The target is a carrier domain-containing protein from Eubacteriales.

Target sequence: MTLQEKIQFIEDVMEVDEGTLTTDTILEDVEEWDSLSILVLTMEMKKRYNIIITTDMIKALKTVDDICQYIPD

Starting binder sequence: SLLSRMKREFIRLFAQLKAPDIIEKIRRAGSLEELAEVMVEAFEVLIEEVEEEGDPEDLEELKRIDESGDPAERVRALRKRLRALAAQ

Modelled complex:
């Protein structure tokens, strides 16, 4: 996946419009980065990439780029 | 803890939906995965609400989502409703 495709996946997870996020976006500044978006991310990462997201992994996420690092190229 | 905060947020929202069985399952969830499973199940609360008070077109969409068998789509549909509650 390209970087732009990874960003679009995250935008879909959070249900924000295309073009809303950049790699530098701070997740805690985005209202749509809420508990349900965390659960959707968890489900999609397991379904698409067989990656299990733990609470420790979520706590370590600060920016959109941090999520992108988990997504395979 | 993050999990405890998430559970408190969900309990507050589901108290508004009169879903005590879901609230008890939220209390028992010990992981993000278990909590996600509870939210997949909680989709039924949304269907019941729309059956009683909602538009028939909304109900048809929820039934299509239910028949697809995609757990993530169930949580996405529930998210729209829960975000509306949180905004009030």
């Amino acid at each position: 996946m390209t970087l732009q495709e990874k960003i679009q996946f995250i935008e879909d997870v959070m249900e924000v419009d295309e073009g809303t996020l950049t790699t530098d976006t701070i997740l805690e500044d985005v209202e749509e980065w809420d508990s349900l978006s965390i659960l959707v991310l968890t489900m999609e990462m397991k379904k698409r990439y067989n990656i299990i997201i733990t609470t420790d992994m979520i706590k370590a996420l600060k920016t959109v780029d941090d999520i992108c690092q988990y997504i395979p190229d | 803890s993050l999990l405890s905060r998430m559970k408190r947020e969900f309990i507050r929202l589901f108290a508004q939906l009169k879903a005590p069985d879901i609230i008890e399952k939220i209390r028992r969830a010990g992981s993000l995965e278990e909590l996600a499973e509870v939210m997949v199940e909680a989709f039924e609360v949304l269907i019941e609400e729309v059956e009683e008070e909602g538009d028939p077109e909304d109900l048809e969409e929820l039934k299509r989502i239910d028949e697809s068998g995609d757990p993530a789509e169930r949580v996405r549909a529930l998210r729209k409703r829960l975000r509306a509650l949180a905004a009030q």

Every structure here is computed, and every effect on binding is a model's judgment of the interface rather than a measurement.

What happens when the binder takes p.Phe10Arg and p.Ala72Ser together? Phe10, in its first helix, rests against the target's Ser35, Leu36 and Leu39, while Ala72, in its fifth, only grazes the target's Met43 and Glu44. The pair comes out behind the starting design in the prediction. Ser72 gains hydrogen bonds to the target's Glu44 and Lys47, but Arg10 keeps only Leu36. Putting a charge beside leucines is a plausible cost, though the trial cannot separate the substitutions.

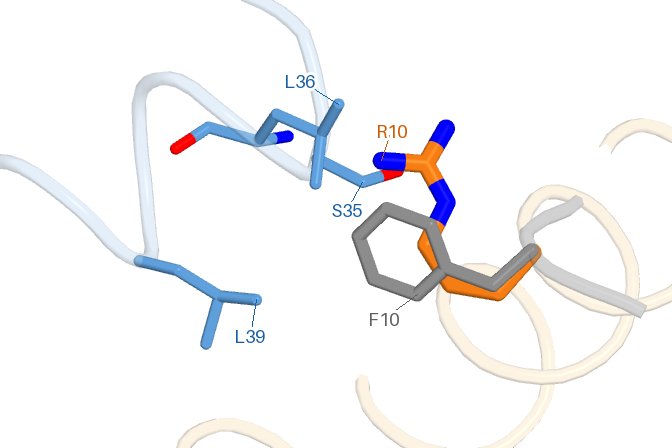
The p.Phe10Arg site with target Ser35, Leu36 and Leu39, showing the old side chain in gray, the new one in orange and the target's residues in blue. Each close-up shows one of several predicted models, with close polar atoms joined by dashes; some don't hold up in repeat predictions, and the text doesn't count them.

How does p.Arg76Leu fare? Arg76, in the binder's fifth helix, forms salt bridges with the target's Asp12 and Glu44, hydrogen-bonds to the Asp12 backbone and lies against Val40. Computed binding goes down. Leucine keeps only the Val40 contact, suggesting that a purely hydrophobic side chain leaves the neighboring acids without a partner.

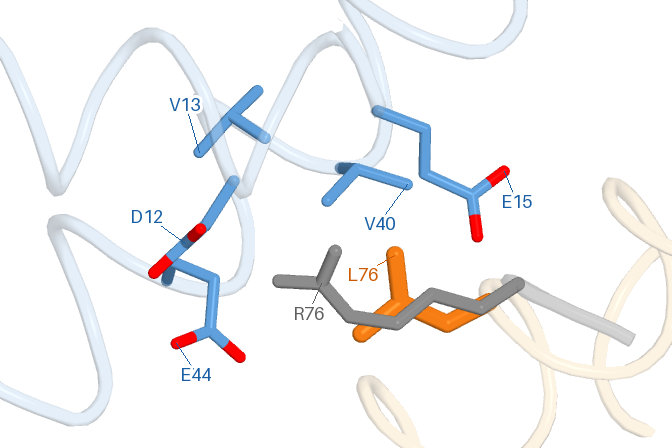
The p.Arg76Leu site with target Asp12, Val13, Glu15, Val40 and Glu44.

What does p.Ala72Ile do alone? The binder's small alanine hardly reaches the target's Met43 and Glu44. This design comes out ahead in the prediction and becomes the incumbent, the best so far and the base for further substitutions. Ile72 sits against the target's Met43, Glu44 and Lys47, and the binder's Arg76 adds a salt bridge to target Glu15. Isoleucine probably fills spare room, where even glutamate and lysine offer hydrocarbon stems to lean on.

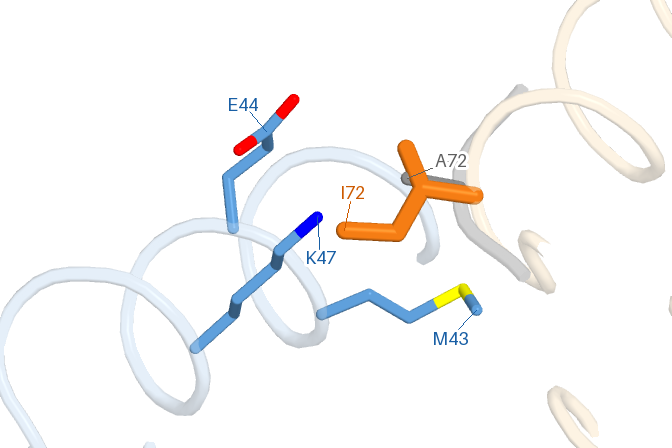
The p.Ala72Ile site with target Met43, Glu44 and Lys47.

What about p.Leu32Trp with p.Asp70Ser? Leu32, in the binder's third helix, touches the target's Thr54 and Thr55, and Asp70, in a binder loop, pairs with the target's Lys47. Computed binding falls sharply. Trp32 lies against the target's Ile38, Leu39 and Thr42 instead, Ser70 loses the salt bridge, and the binder's Met6 and Leu35 let go of Leu39. The bulky ring may crowd out its neighbors, although the lost charge could also matter.

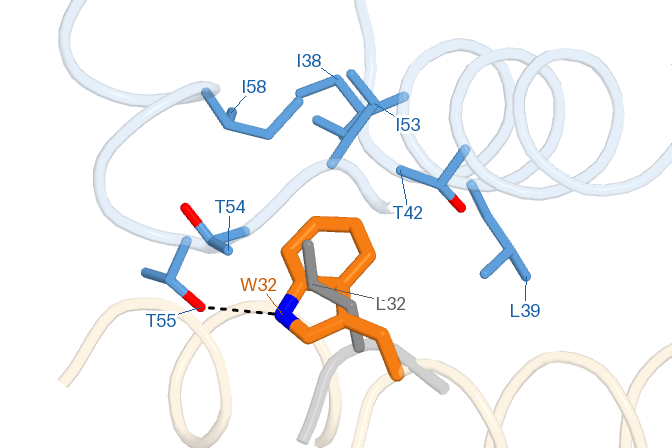
The p.Leu32Trp site with target Ile38, Leu39, Thr42, Thr54 and Thr55.

Where do p.Leu32Gln and p.Arg83Phe lead? Binder Leu32 again starts against the target's threonines. Arg83, in the binder's fifth helix, forms a salt bridge with target Asp34 and hydrogen bonds with Ser37 and the Glu32 backbone. The result lands far behind the incumbent in the prediction. Gln32 trades its packing for a hydrogen bond to the target's Ile53 backbone, and Phe83 merely leans on Asp34. Either mismatch could be responsible: a polar group replaces a hydrophobic contact, and a nonpolar ring faces an acid.

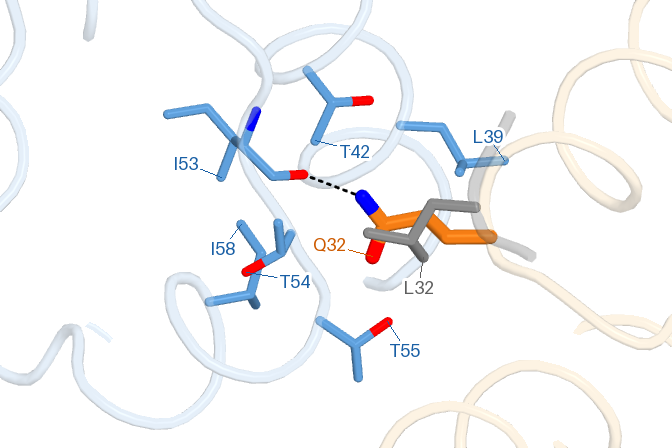
The p.Leu32Gln site with target Ile53, Thr54 and Thr55.

What is the effect of p.Met6Gly plus p.Leu35Asn? Met6, in the binder's first helix, covers the target's Ser35, Ile38 and Leu39, and Leu35, in its third, also meets Leu39. Computed binding drops. Asn35 still reaches Leu39, but Gly6 only brushes target Asp34, and the first helix shifts, with binder Leu2 leaving the target's Thr55 and Lys59. Glycine offers no side chain and tends to loosen helices, which may explain the loss, though asparagine could share in it.

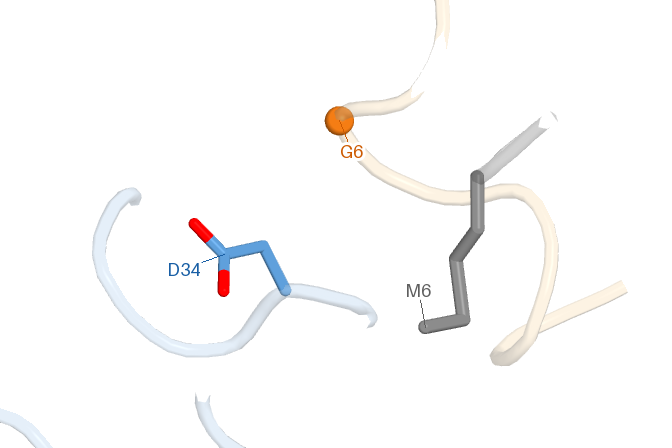
The p.Met6Gly site with target Asp34, with the old binder laid onto the new pose.

Does p.Met39Val make a difference? In the incumbent, this methionine in the binder's third helix makes only glancing contact with the target's Leu39. The prediction comes out about level, so the incumbent stays. Val39 settles against that leucine while the binder's Leu35 loses touch with it, so gains and losses may simply cancel.

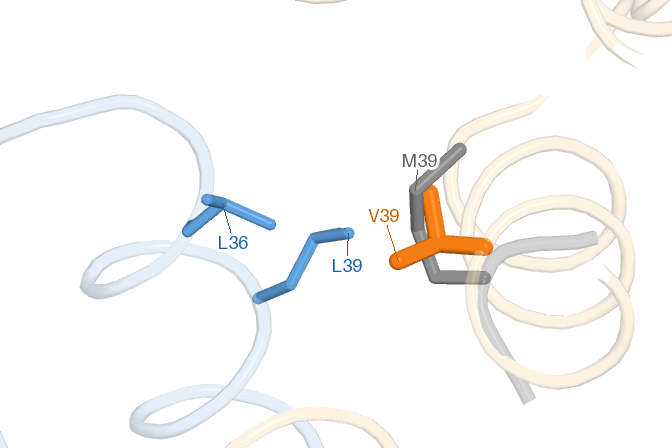
The p.Met39Val site with target Leu36 and Leu39.

How do p.Arg76Tyr and p.Arg83Asn play out? Between them, these binder arginines form salt bridges with the target's Asp12, Glu15, Glu44 and Asp34. Computed binding is essentially unchanged, and neither substitution is kept. Tyr76 retains the hydrogen bond to the target's Asp12 backbone and lies along Glu15 and Val40. Asn83 has no lasting contact, but the binder's Arg79 takes over Asp34. That handover, and tyrosine's mix of reach and polarity, may cushion the loss of charge.

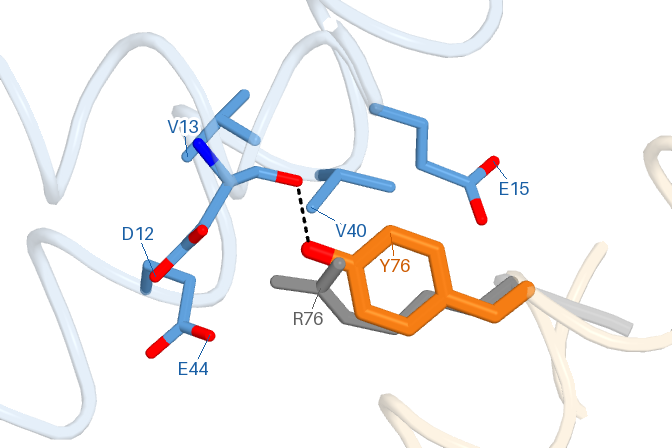
The p.Arg76Tyr site with target Asp12, Val13, Glu15, Val40 and Glu44.

And p.Arg76Ala by itself? The binder's arginine spans the target's Asp12, Glu15, Val40 and Glu44. The variant comes out behind in the prediction. Ala76 scarcely reaches Glu15, and the binder's Asp70 and Ile72 both lose target Lys47. Alongside the leucine result, this suggests that the position needs both length and a polar tip.

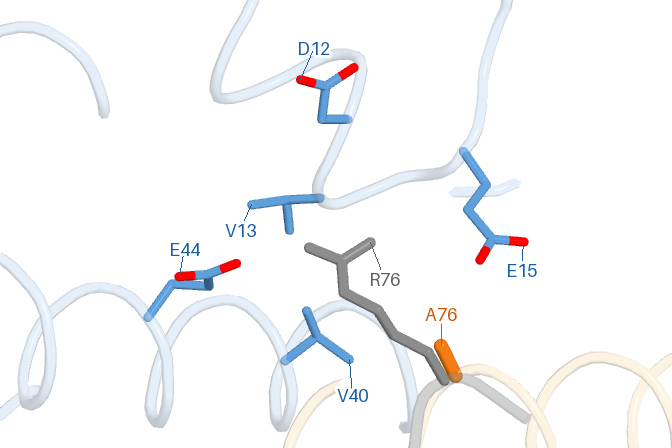
The p.Arg76Ala site with target Asp12, Val13, Glu15, Val40 and Glu44.

What follows from p.Arg79Lys with p.Arg83Glu? Arg79, in the binder's fifth helix, pairs with the target's Glu15, touches Leu36 and hydrogen-bonds to Ser37 and the Val13 backbone. Binder Arg83 engages the target's Glu32, Asp34 and Ser37. Computed binding goes down steeply. Lys79 holds only Leu36 and Ser37, and Glu83 puts a negative charge close to Asp34. Repulsion is a likely contributor, perhaps compounded by lysine's more limited hydrogen bonding.

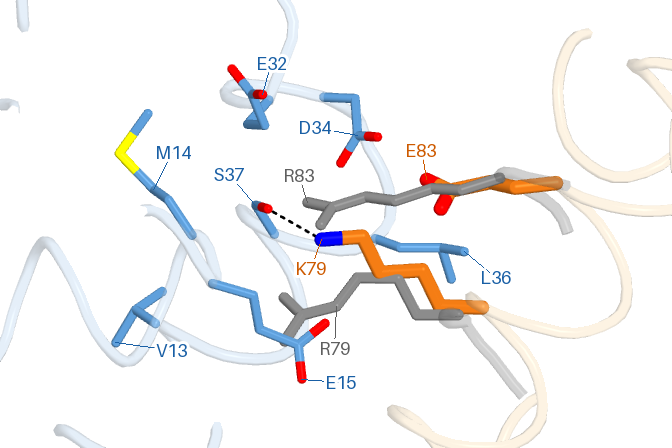
The p.Arg79Lys and p.Arg83Glu sites with target Val13, Glu15, Glu32, Asp34, Leu36 and Ser37.

What if the binder carries p.Arg76Lys and p.Lys80Arg? Its Arg76 bridges to the target's Asp12, Glu15 and Glu44, while Lys80, a helical turn away, has no persistent target contact. Computed binding goes up, and both substitutions join Ile72 in the new incumbent. Lys76 keeps the salt bridges to Asp12 and Glu44, and Arg80 forms its own with Glu15. Sharing the acids between two positive side chains may suit them better, although neither substitution is tested alone.

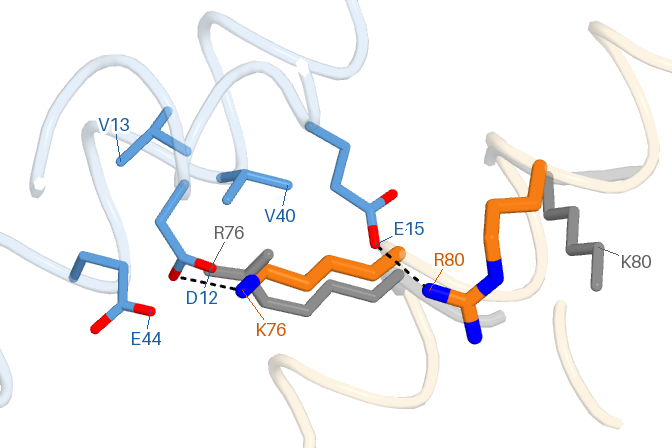
The p.Arg76Lys and p.Lys80Arg sites with target Asp12, Val13, Glu15, Val40 and Glu44.

How does the design respond to p.Glu33Gln and p.Arg83Ile? Glu33, in the binder's third helix, pairs with target Lys46. Binder Arg83 bonds to the target's Asp34 and Ser37 and the backbones of Met14 and Glu32. The prediction is roughly a tie, leaving the incumbent in place. Gln33 finds the target's Thr42, Ile52 and Ile53 backbone. Ile83 makes little contact, but the binder's Arg79 moves over to Glu32 and Asp34, so replacement contacts may offset the lost ones.

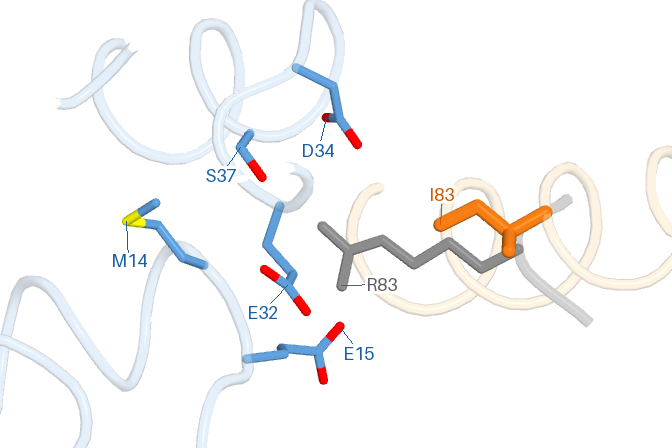
The p.Arg83Ile site with target Met14, Glu15, Glu32, Asp34 and Ser37.

What comes of p.Leu3Met and p.Glu9Asp, both in the binder's first helix? Leu3 skims the target's Thr55, and Glu9 hydrogen-bonds to its Ser35. Computed binding holds about steady, and the incumbent stands. Met3 makes fuller contact with Thr55 to no evident benefit, and the shorter Asp9 still reaches Ser35.

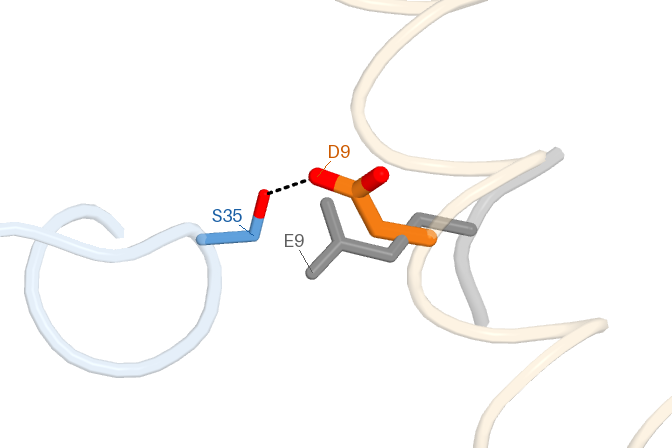
The p.Glu9Asp site with target Ser35.

What if p.Glu9Asp is paired with p.Leu85Ile instead? Binder Glu9 has its bond to target Ser35, while Leu85, in the fifth helix, makes no sustained target contact. This variant runs about even in the prediction and is not carried forward. Asp9 preserves the hydrogen bond and Ile85 stays off the interface, so either acid appears adequate at binder position 9.

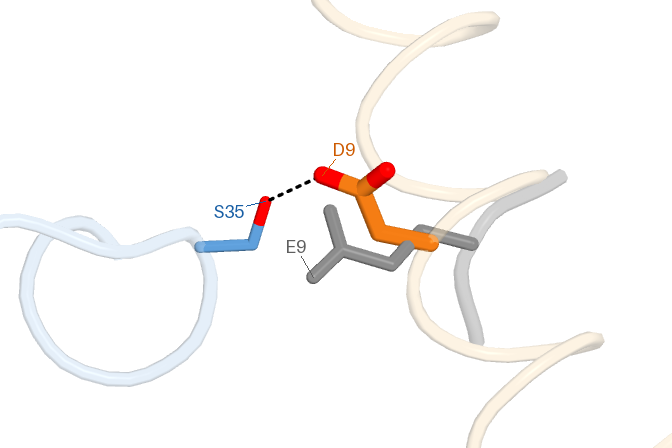
The p.Glu9Asp site and target Ser35, in the trial that includes p.Leu85Ile.

How do p.Ile72Met and p.Arg83Phe compare with the incumbent? Binder Ile72 lies against the target's Met43, Glu44 and Lys47, and binder Arg83 bonds to the target around Asp34. The pair comes out far behind in the prediction. Met72 exchanges Lys47 for target Val40, and Phe83 hardly meets Asp34. Both trials containing Phe83 fall heavily, which casts suspicion on the ring without isolating it. Lost arginine contacts alone do not explain this, since designs with Asn83 or Ile83 hold level.

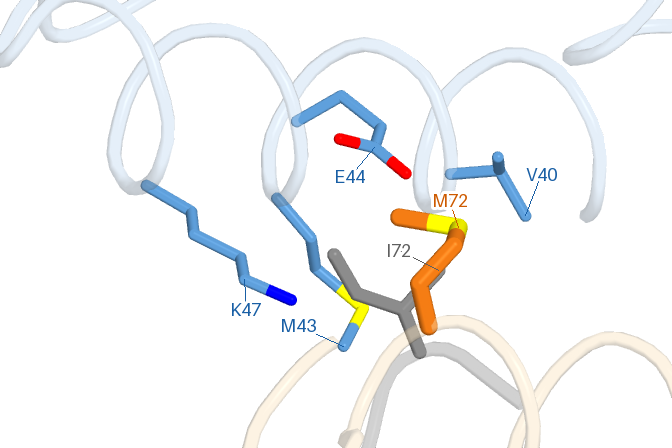
The p.Ile72Met site with target Val40, Met43, Glu44 and Lys47.

What do p.Lys76Gln and p.Arg79Gln bring? The binder's Lys76 pairs with the target's Asp12 and Glu44, and its Arg79 with Glu15. Computed binding declines. Gln76 hydrogen-bonds to the target's Asp12 backbone and Gln79 to Ser37, but neither can form a salt bridge. Removing both positive charges from this acidic stretch is the likely cost.

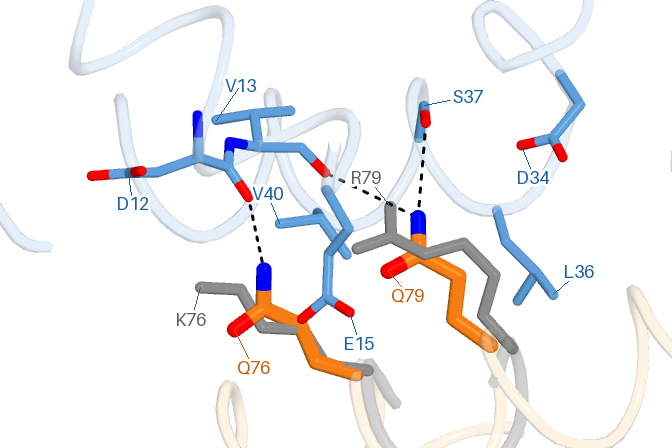
The p.Lys76Gln and p.Arg79Gln sites with target Asp12, Glu15, Leu36, Ser37 and Val40.

The best design overall carries p.Ala72Ile, p.Arg76Lys and p.Lys80Arg. It comes out far ahead of the start in the prediction, with a confidently modelled interface.

Final binder sequence: SLLSRMKREFIRLFAQLKAPDIIEKIRRAGSLEELAEVMVEAFEVLIEEVEEEGDPEDLEELKRIDESGDPIERVKALRRRLRALAAQ

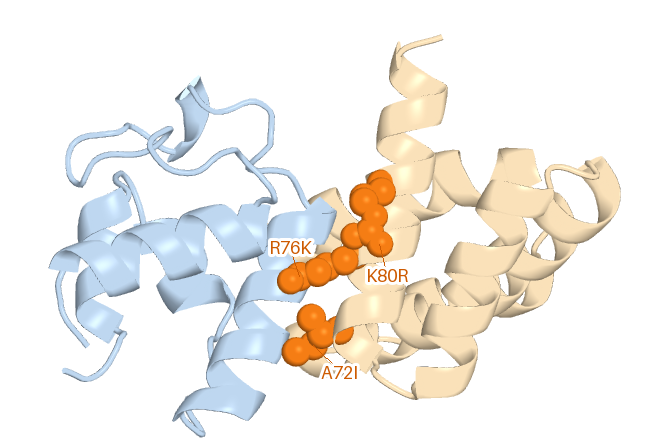
The whole final complex, with the target in pale blue, the binder in pale orange and the side chains that differ from the start as orange spheres.

The predictions favor a binder that covers the target's hydrophobic face, around Leu36, Leu39, Val40 and Met43, with nonpolar side chains. Binder Met6, Phe10, Leu32, Leu35, Ala36 and Val75 do much of this, with Leu2 reaching toward target Ile58. Isoleucine at binder position 72, against target Met43, is the one gain traceable to a single substitution.

Along the target's acidic edge, formed by Asp12, Glu15, Asp34 and Glu44, the predictions favor long, positive side chains: the binder's Lys76, Arg79, Arg80 and Arg83. Of these, Arg83 appears replaceable in some combinations. Binder position 9 accepts either acid for its hydrogen bond to target Ser35, and position 39 accepts valine.

The clearest thing to avoid is leucine or alanine at binder position 76. The predictions also disfavor, though only through paired substitutions, glycine at binder position 6, arginine at 10, tryptophan or glutamine at 32, asparagine at 35, phenylalanine or glutamate at 83, and giving up Arg79.